# Side-chain preferences at an antibody interface with ATPase P

The surface covered by the binder consists of two neighbouring loops and the chain's amino terminus, bordered by a strand and parts of two helices. It belongs to ATPase P from Betaproteobacteria, represented here by what may be a single domain. The binder is an antibody Fv. Nothing was measured: the structures are predictions, and every statement about binding is inferred from them.

Target sequence: MTVCEFGIIGMRDEQCLRTVTNAIQDLPGITHVEITLASGRATIEFGTFVSEADIRQAVEDAGFATE

Starting Fv: VH: EVQLLESGGGLEQPGGSLRLSCVVSGFTISAPHLNWVRQAPGKGLEWVAIILYRSGRTYHADSVKGRFTISRDDSKNTLFLQMNNLRAEDTAVYYCTTEYRISRYQLNYFWGQGTLVTVSS VL: DIVMTQSPLSLPVSPGEPASISCRSTQSFSGSTNIYIDWYLQKPGQSPQLLIYLASNRYSGVPDRFSGSGSGTYFTLKISRVEAEDFGVYYCVQTLDAPWTFGQGTKLEIK

Computed backbone of the complex, before any changes:
């Protein structure tokens, strides 16, 4: 079980939050997603077959930058 | 309709080599992981190897590490398993399997019919 | 490696009767939003076919007599009324971490 943390830029409301959360949860091997709308901080738990790069790409494909 | 077709199985001597192929047809890959799973005669299922979408990272079971190599050729829509230094315990039906995922609840799993590898003196 | 242990290994059942198969893991899946435990049926001479994914979700086309449940280290596949086409070998598998690990299989057979 691996954990990563990163920032998400451009989430303005609960709909943005739902969009990003679903984009991450649709990846294979995601076990936990925690995202704070106010701070833009994401904490993601995942297994062997997905990486932080995959997670960041899913966020970017959904229309939001990562830092 | 999706079809996975394995080939390349056969009879080989210990220490020999075989290359298995799995030709994938009938879908556009969006985010699949491609796997080999084997089943020795009269035994259960054993995972052999996976190649990950996008990164191309691979993982192999300890029982085959250093001897088998999973790979893919996207231009041919084909998954491979290169099997070197074969042992009698590698005797099994080898299945390729993949998942086509739209979301965590909208997914399809596909399995081939299998190809038999027999390793004996 | 996460070890998956199935019980029973053989389950004689008369058609029309219920059946229950368990699978126990050496690592806990507690606290996970998604539980990467799947159930397969393999009929004689056929490739495995997916029944249940993410511990409790029926795969497309699977009859509603099949149900999966469980959390932590203990998972169950239930068949409410066994039909003739249900006989074969059932496998649980965890697909979260390398290596994937299958249970030993449970042979569901006519009593």
């Amino acid at each position: 079980m691996t954990v990563c943390e990163f920032g998400i830029i451009g989430m303005r409301d609960e709909q943005c939050l739902r969009t990003v959360t679903n984009a991450i949860q649709d990846l294979p091997g995601i076990t936990h997603v925690e995202i704070t709308l106010a701070s833009g901080r994401a904490t993601i738990e995942f297994g062997t077959f997905v990486s932080e790069a995959d997670i960041r790409q899913a966020v970017e494909d959904a229309g939001f930058a990562t830092e | 309709e999706v079809q996975l077709l394995e080939s390349g199985g056969g009879l080989e001597q210990p220490g020999g080599s075989l290359r298995l192929s799995c030709v994938v047809s009938g879908f556009t890959i969006s985010a699949p992981h491609l796997n080999w799973v084997r089943q020795a005669p009269g035994k259960g299922l054993e995972w052999v190897a996976i190649i990950l979408y996008r990164s191309g990272r691979t993982y192999h079971a300890d029982s085959v590490k250093g001897r088998f190599t999973i790979s893919r050729d996207d231009s041919k829509n084909t998954l491979f398993l290169q099997m070197n230094n074969l042992r009698a315990e590698d005797t099994a039906v080898y299945y390729c399997t993949t998942e086509y995922r739209i979301s965590r609840y909208q997914l399809n799993y596909f399995w081939g019919q299998g190809t038999l590898v027999t390793v004996s003196s | 490696d996460i070890v998956m242990t199935q019980s029973p290994l053989s389950l004689p059942v008369s058609p029309g009767e219920p059946a229950s198969i368990s699978c126990r893991s050496t690592q806990s899946f507690s606290g996970s939003t998604n539980i990467y435990i799947d159930w397969y049926l393999q009929k004689p001479g056929q490739s495995p076919q997916l029944l249940i994914y993410l511990a409790s979700n029926r795969y497309s086309g699977v009859p509603d007599r099949f149900s999966g449940s469980g959390s932590g280290t203990y998972f169950t596949l239930k068949i409410s009324r066994v039909e003739a086409e249900d006989f074969g070998v059932y496998y649980c598998v965890q697909t979260l971490d390398a290596p994937w690990t299958f249970g030993q299989g449970t042979k569901l057979e006519i009593k």

Numbering runs sequentially along each chain and follows no antibody scheme. Binder residues are labelled heavy or light, and all others belong to the target. One target loop spans L27 to I30, between the helical Q25 and D26 and the strand from T31 to V33. The other spans G47 to F49.

Each trial applies one or two script-chosen swaps to the reference, the best design so far, which is initially the starting Fv.

## The heavy-chain side of the site

Trial 1 combines heavy R54S and heavy Y59G, and predicted affinity decreases. In CDR-H2, serine reaches Q57 and hydrogen-bonds to D61, both of which the arginine only grazed. Glycine, however, gives up the tyrosine's packing against T48 and F49 and its hydrogen bond to the T48 backbone. The pose shifts, and CDR-H3 loses contacts with Q25, D26 and P28. The missing ring is a plausible cause, although the swaps are not separated.

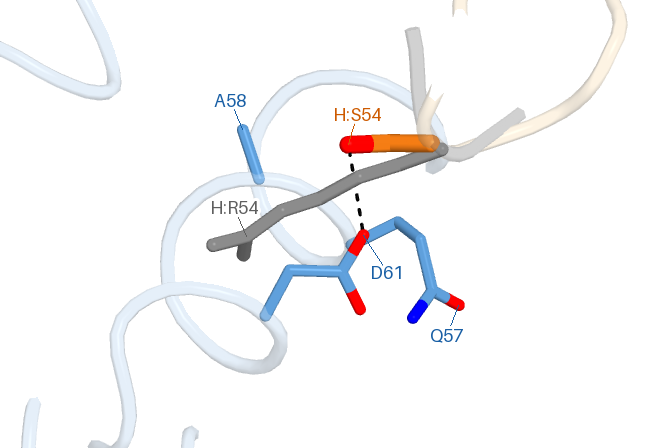
Heavy R54S near target Q57, A58 and D61, with the old binder laid onto the new pose, the old side chain gray, the new one orange and target residues blue. Here and below, any dashes link polar atoms that lie close in one sampled model; the text goes by what most predictions agree on, which may be fewer bonds.

With heavy R104L and light T33Y in trial 2, the modelled interaction gets much weaker. The CDR-H3 arginine hydrogen-bonded to Q25 and, through its backbone, to D26, while the CDR-L1 threonine paired backbones with T31. The variant cannot be placed reliably, so its contacts are unknown. Leucine lacks arginine's hydrogen-bonding groups and tyrosine is much bulkier than threonine, so either could be responsible.

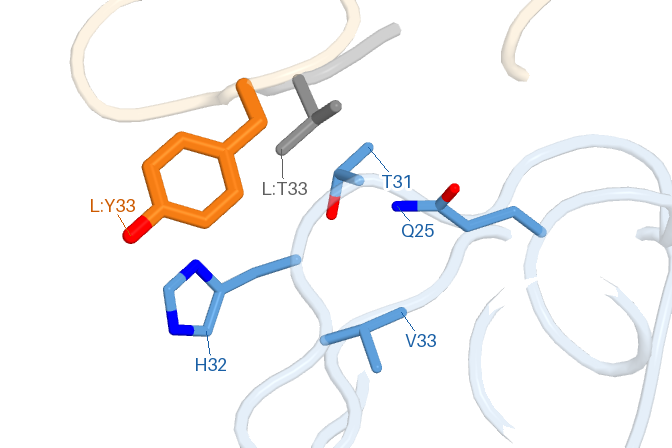
Light T33Y with target Q25, T31, H32 and V33.

Trial 3 makes the CDR-H2 swap heavy L52M, which lowers predicted affinity. Methionine keeps leucine's contact with F49 and extends to P28. Salt bridges appear from heavy R57 to D54 and from heavy R101 to D26, but packing against T48, P28 and D26 is lost at other positions. The compact, branched leucine may fit better among its neighbours than a flexible methionine.

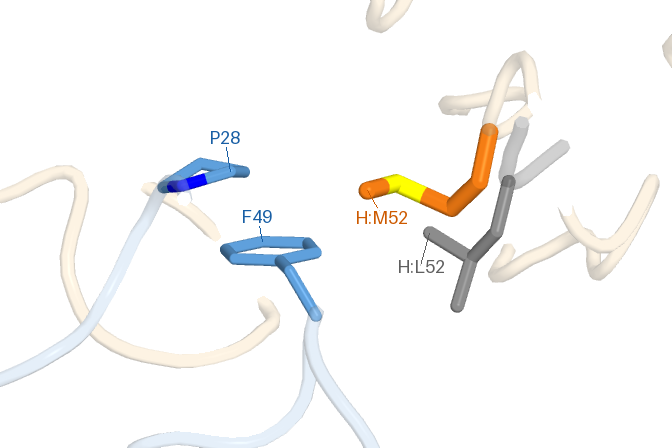
Heavy L52M beside target P28 and F49.

## CDR-L1 along the strand and adjoining loop

In trial 4, light T33D strengthens the modelled interaction. Aspartate retains the backbone pairing with T31, lies against T31 and H32, and adds hydrogen bonds to Q25, H32 and the V33 backbone. Light N34 also gains a bond to Q25, and light Y36 settles against I30 and T31. A short carboxylate appears well suited to this cluster of hydrogen-bond donors. The variant becomes the reference.

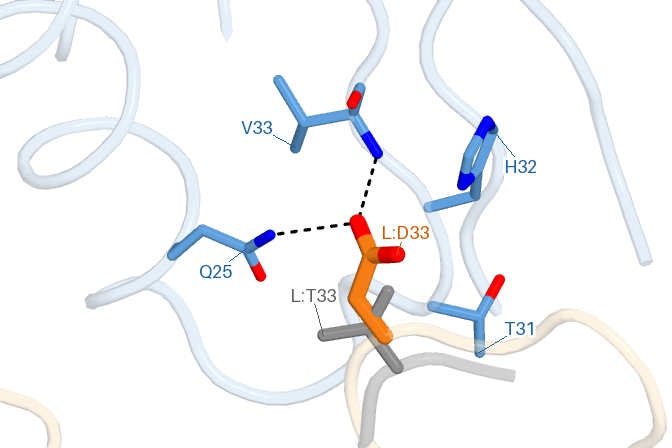
Light T33D among target Q25, T31, H32 and V33.

Trial 5 pairs light Y36M with light D97I, and predicted affinity falls sharply. The tyrosine covered P28 through T31 and hydrogen-bonded to the backbones of L27, G29 and I30, whereas methionine touches only G29. In CDR-L3, isoleucine rests against T48 but loses aspartate's bonds to its side chain and backbone. Light D33 also sheds contacts. Both swaps remove polar groups that engage the target, which probably explains their joint cost.

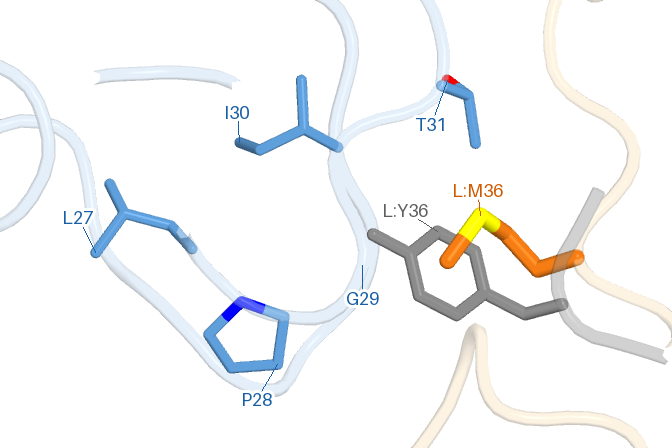
Light Y36M with the target segment from L27 to T31.

## CDR-H2 and CDR-L3 around T48 and F49

Heavy Y59T, alone in trial 6, leaves the modelled interaction far weaker. No dependable pose emerges. Threonine keeps a hydroxyl but is probably too short to cover T48 and F49 as tyrosine did. Together with the glycine variant of trial 1, this suggests that the position needs the reach and surface of a ring.

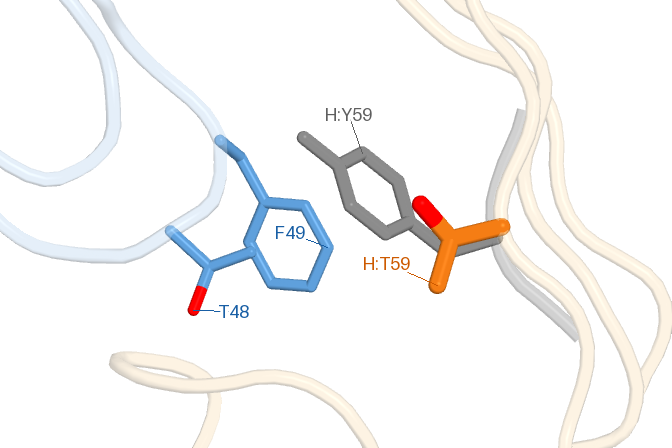
Heavy Y59T near target T48 and F49, with the variant laid onto the earlier design's pose.

Trial 7 introduces heavy R57H and light A98V, and predicted affinity decreases greatly. The arginine only brushed T48, V50, S51 and D54, and histidine makes no lasting contact. Valine touches T48 and F49 as alanine did, but the backbone hydrogen bond to T48 disappears. Heavy Y59 also loses its T48 bond and F49 packing. Valine's branch may crowd this junction, though histidine could contribute.

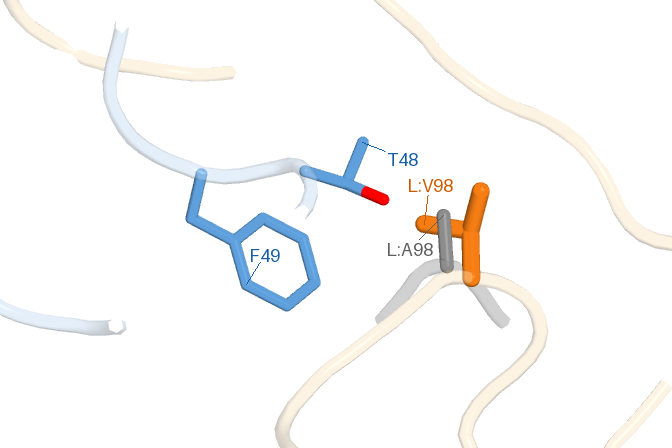
Light A98V against target T48 and F49.

After heavy R57K in trial 8, predicted affinity is essentially unchanged, and the reference is kept. Lysine preserves the charge without holding arginine's faint contacts, suggesting that they matter little. Light Y36 slips off I30, and heavy Y59 loses its hydrogen bond to T48, so the tyrosine's value probably lies more in packing than in that bond.

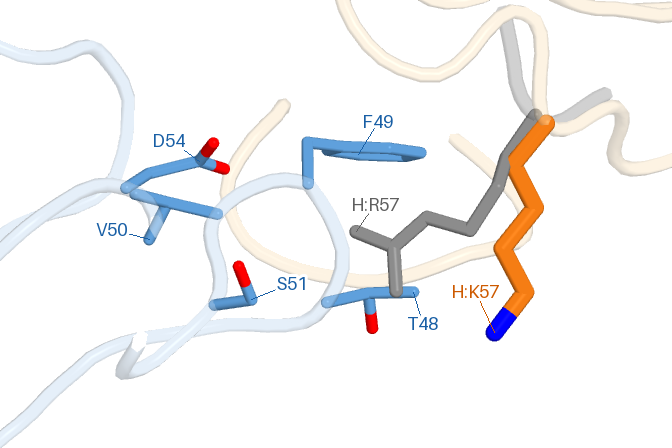
Heavy R57K near target T48, F49, V50, S51 and D54.

## The CDR3 loops at Q25 and the amino terminus

Trial 9 tests heavy R104G, and the modelled interaction weakens markedly. Arginine lay against Q25 and made a backbone hydrogen bond to D26, while glycine scarcely reaches D26. Light N34 loses its bond to Q25, and heavy-chain packing at P28 and T48 declines, despite a new salt bridge from heavy R57 to D54. Given the leucine variant of trial 2 as well, a long polar side chain seems to steady this edge.

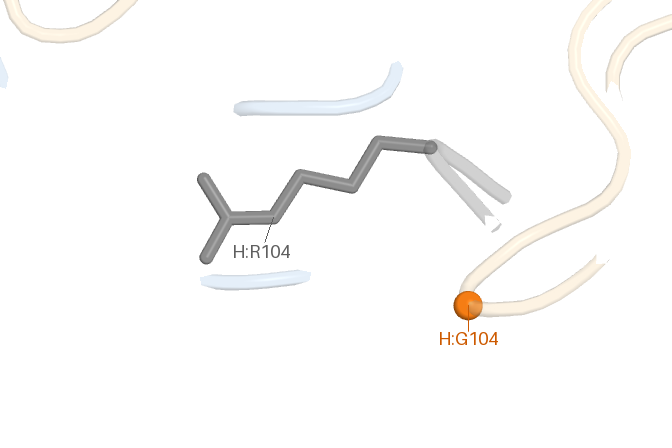
Heavy R104G, with the old binder laid onto the new pose and no target residue close enough to draw.

A large decrease in predicted affinity follows light L96M in trial 10. Leucine touched M1, G29, T31 and G47 and paired backbones with T48, thereby linking both target loops. Methionine retains only M1 and T31, and light Y36 loses its bond to L27. Since both side chains are hydrophobic, shape is the likely difference: leucine's branch may fill the space beside the two glycines better.

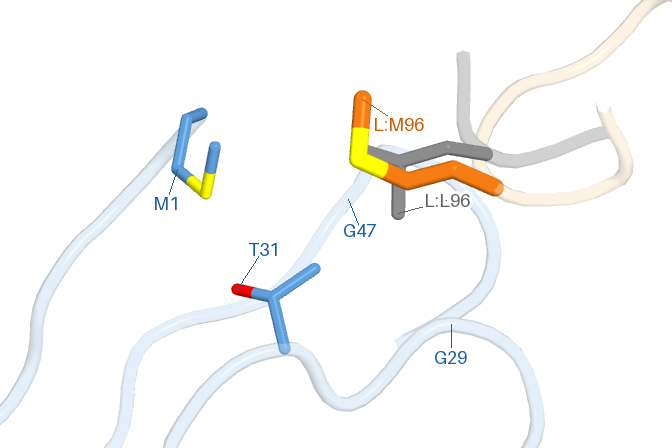
Light L96M among target M1, G29, T31 and G47.

## The rim near D54 and H32

In trial 11, heavy R54E and light G31W make the modelled interaction much weaker. The original residues had only glancing contacts, with D54 and H32 respectively, and the variant has no trustworthy pose. Glutamate could be repelled by D54, or tryptophan could crowd CDR-L1 where glycine allowed flexibility. The contacts cannot settle the matter.

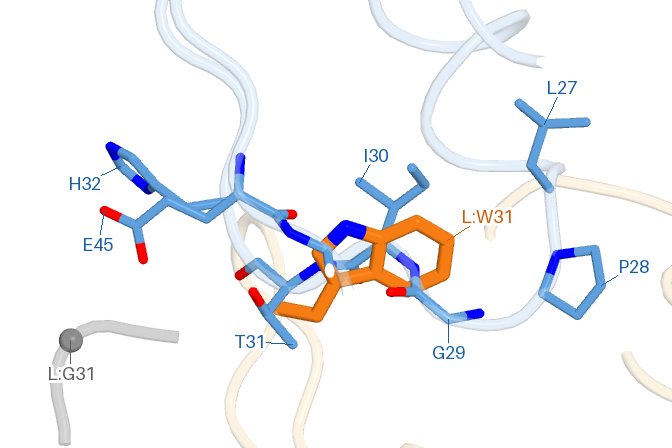
Light G31W near target L27 to H32, E45 and F46, with the variant laid onto the earlier design's pose.

Trial 12 joins heavy R54Y to heavy S103D, and predicted affinity drops steeply. Tyrosine merely skims D54 and D61, adding little to arginine's slight contact. In CDR-H3, aspartate loses serine's marginal contact with D26, while heavy R104 and light N34 both release Q25. Repulsion from D26 could disturb this region, but the aspartate is not tested alone.

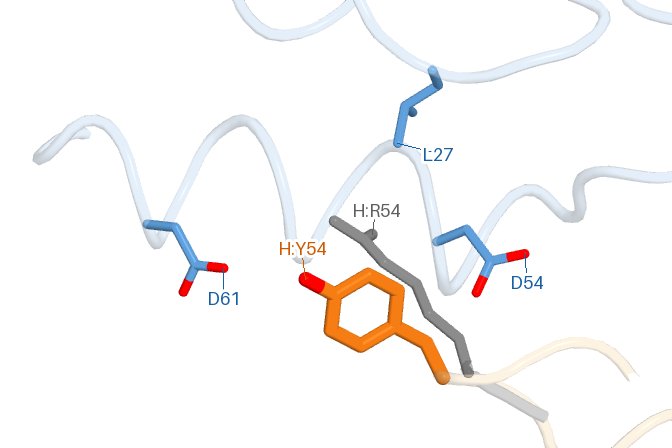
Heavy R54Y near target L27, D54 and D61.

## The surroundings of P28 and T48

With heavy P32W and light Y36W in trial 13, predicted affinity increases. Neither proline nor tryptophan at heavy 32, in CDR-H1, contacts the target consistently. Light W36 still covers P28 and G29 and bonds to the I30 backbone, though it makes fewer contacts than tyrosine, and heavy R101 leaves P28. The contacts do not explain the gain, and neither swap can claim it alone. Both enter the reference.

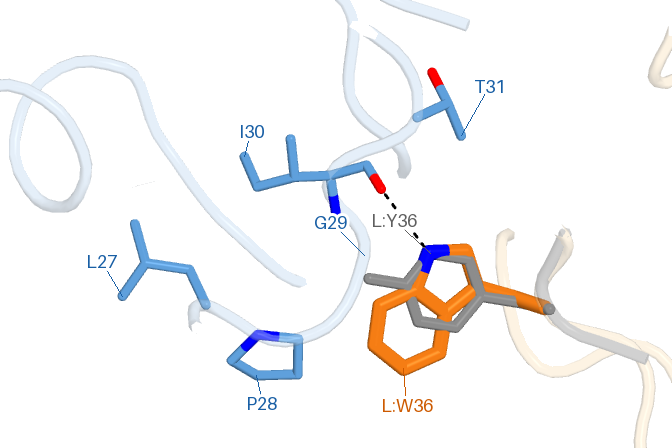
Light Y36W over target L27, P28, G29, I30 and T31.

Heavy Y100I, in trial 14, leaves the modelled interaction about as strong as before. Neither side chain at this CDR-H3 position has a stable target contact, which is consistent with its tolerance of the swap. The reference retains tyrosine.

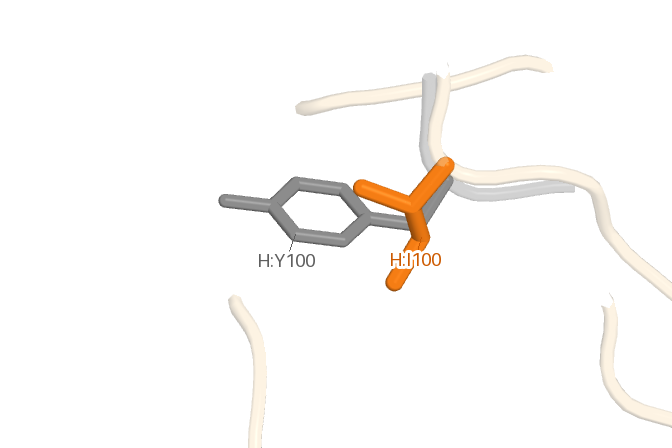
Heavy Y100I, with no target residue close enough to draw.

Trial 15 brings together light D97E and light A98S, and the modelled interaction gets stronger. Glutamate preserves aspartate's bonds to T48, and its extra length appears to let it touch G47 and bond to the M1 backbone. Serine keeps alanine's packing against T48 and F49 and the backbone bond that the valine variant lost. Heavy W32 now meets P28 as well. The pair is carried forward, with the credit undivided.

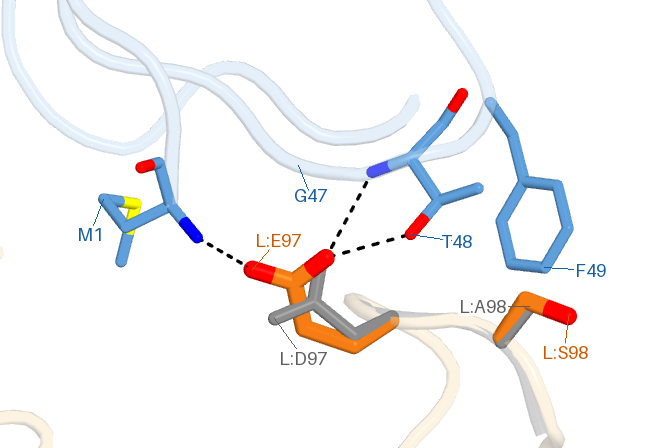
Light D97E and light A98S beside target M1, G47, T48 and F49.

In trial 16, heavy R54K accompanies light W36Y, and predicted affinity decreases. Lysine loses arginine's faint contacts with D54, Q57 and D61. The restored tyrosine keeps the I30 bond and adds a G29 bond and T31 contact, but it no longer covers P28. Alongside trial 13, this hints that tryptophan suits the loop better, although both comparisons include another swap.

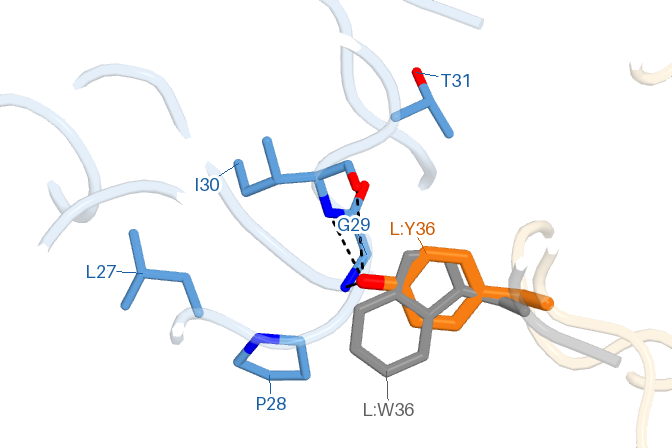
Light W36Y along the target segment from L27 to T31.

## What the target asks of a binder

The best design is that of trial 15, carrying heavy P32W and light T33D, Y36W, D97E and A98S. Its interface is confidently modelled, and its predicted affinity is far above that of the starting Fv.

Final Fv: VH: EVQLLESGGGLEQPGGSLRLSCVVSGFTISAWHLNWVRQAPGKGLEWVAIILYRSGRTYHADSVKGRFTISRDDSKNTLFLQMNNLRAEDTAVYYCTTEYRISRYQLNYFWGQGTLVTVSS VL: DIVMTQSPLSLPVSPGEPASISCRSTQSFSGSDNIWIDWYLQKPGQSPQLLIYLASNRYSGVPDRFSGSGSGTYFTLKISRVEAEDFGVYYCVQTLESPWTFGQGTKLEIK

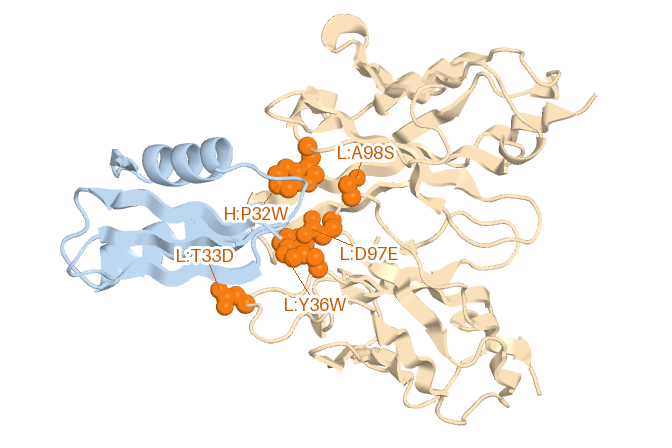
The final complex, with the target pale blue, the binder pale orange and side chains that differ from the start as orange spheres.

The predictions favor aspartate at light 33 to engage Q25 and the strand, leucine at light 96 between the loops, tyrosine at heavy 59 over T48 and F49, and arginine at heavy 104 against Q25. Leucine is also preferred to methionine at heavy 52. Single swaps support each of these choices.

Paired swaps point, less certainly, to a large hydrogen-bonding aromatic at light 36, accompanied by tryptophan at heavy 32, and to an acidic residue at light 97 beside a small one at light 98. The untested heavy H33, heavy I50, light N34 and light W100 complete the contacts with Q25, P28, I30 and F49.

The predictions argue against shortening heavy 59 or 104 and against exchanging either interface leucine for methionine. More tentatively, they discourage hydrophobic replacements at light 97, added bulk at light 31, branching at light 98, and acidic groups facing D26 or D54.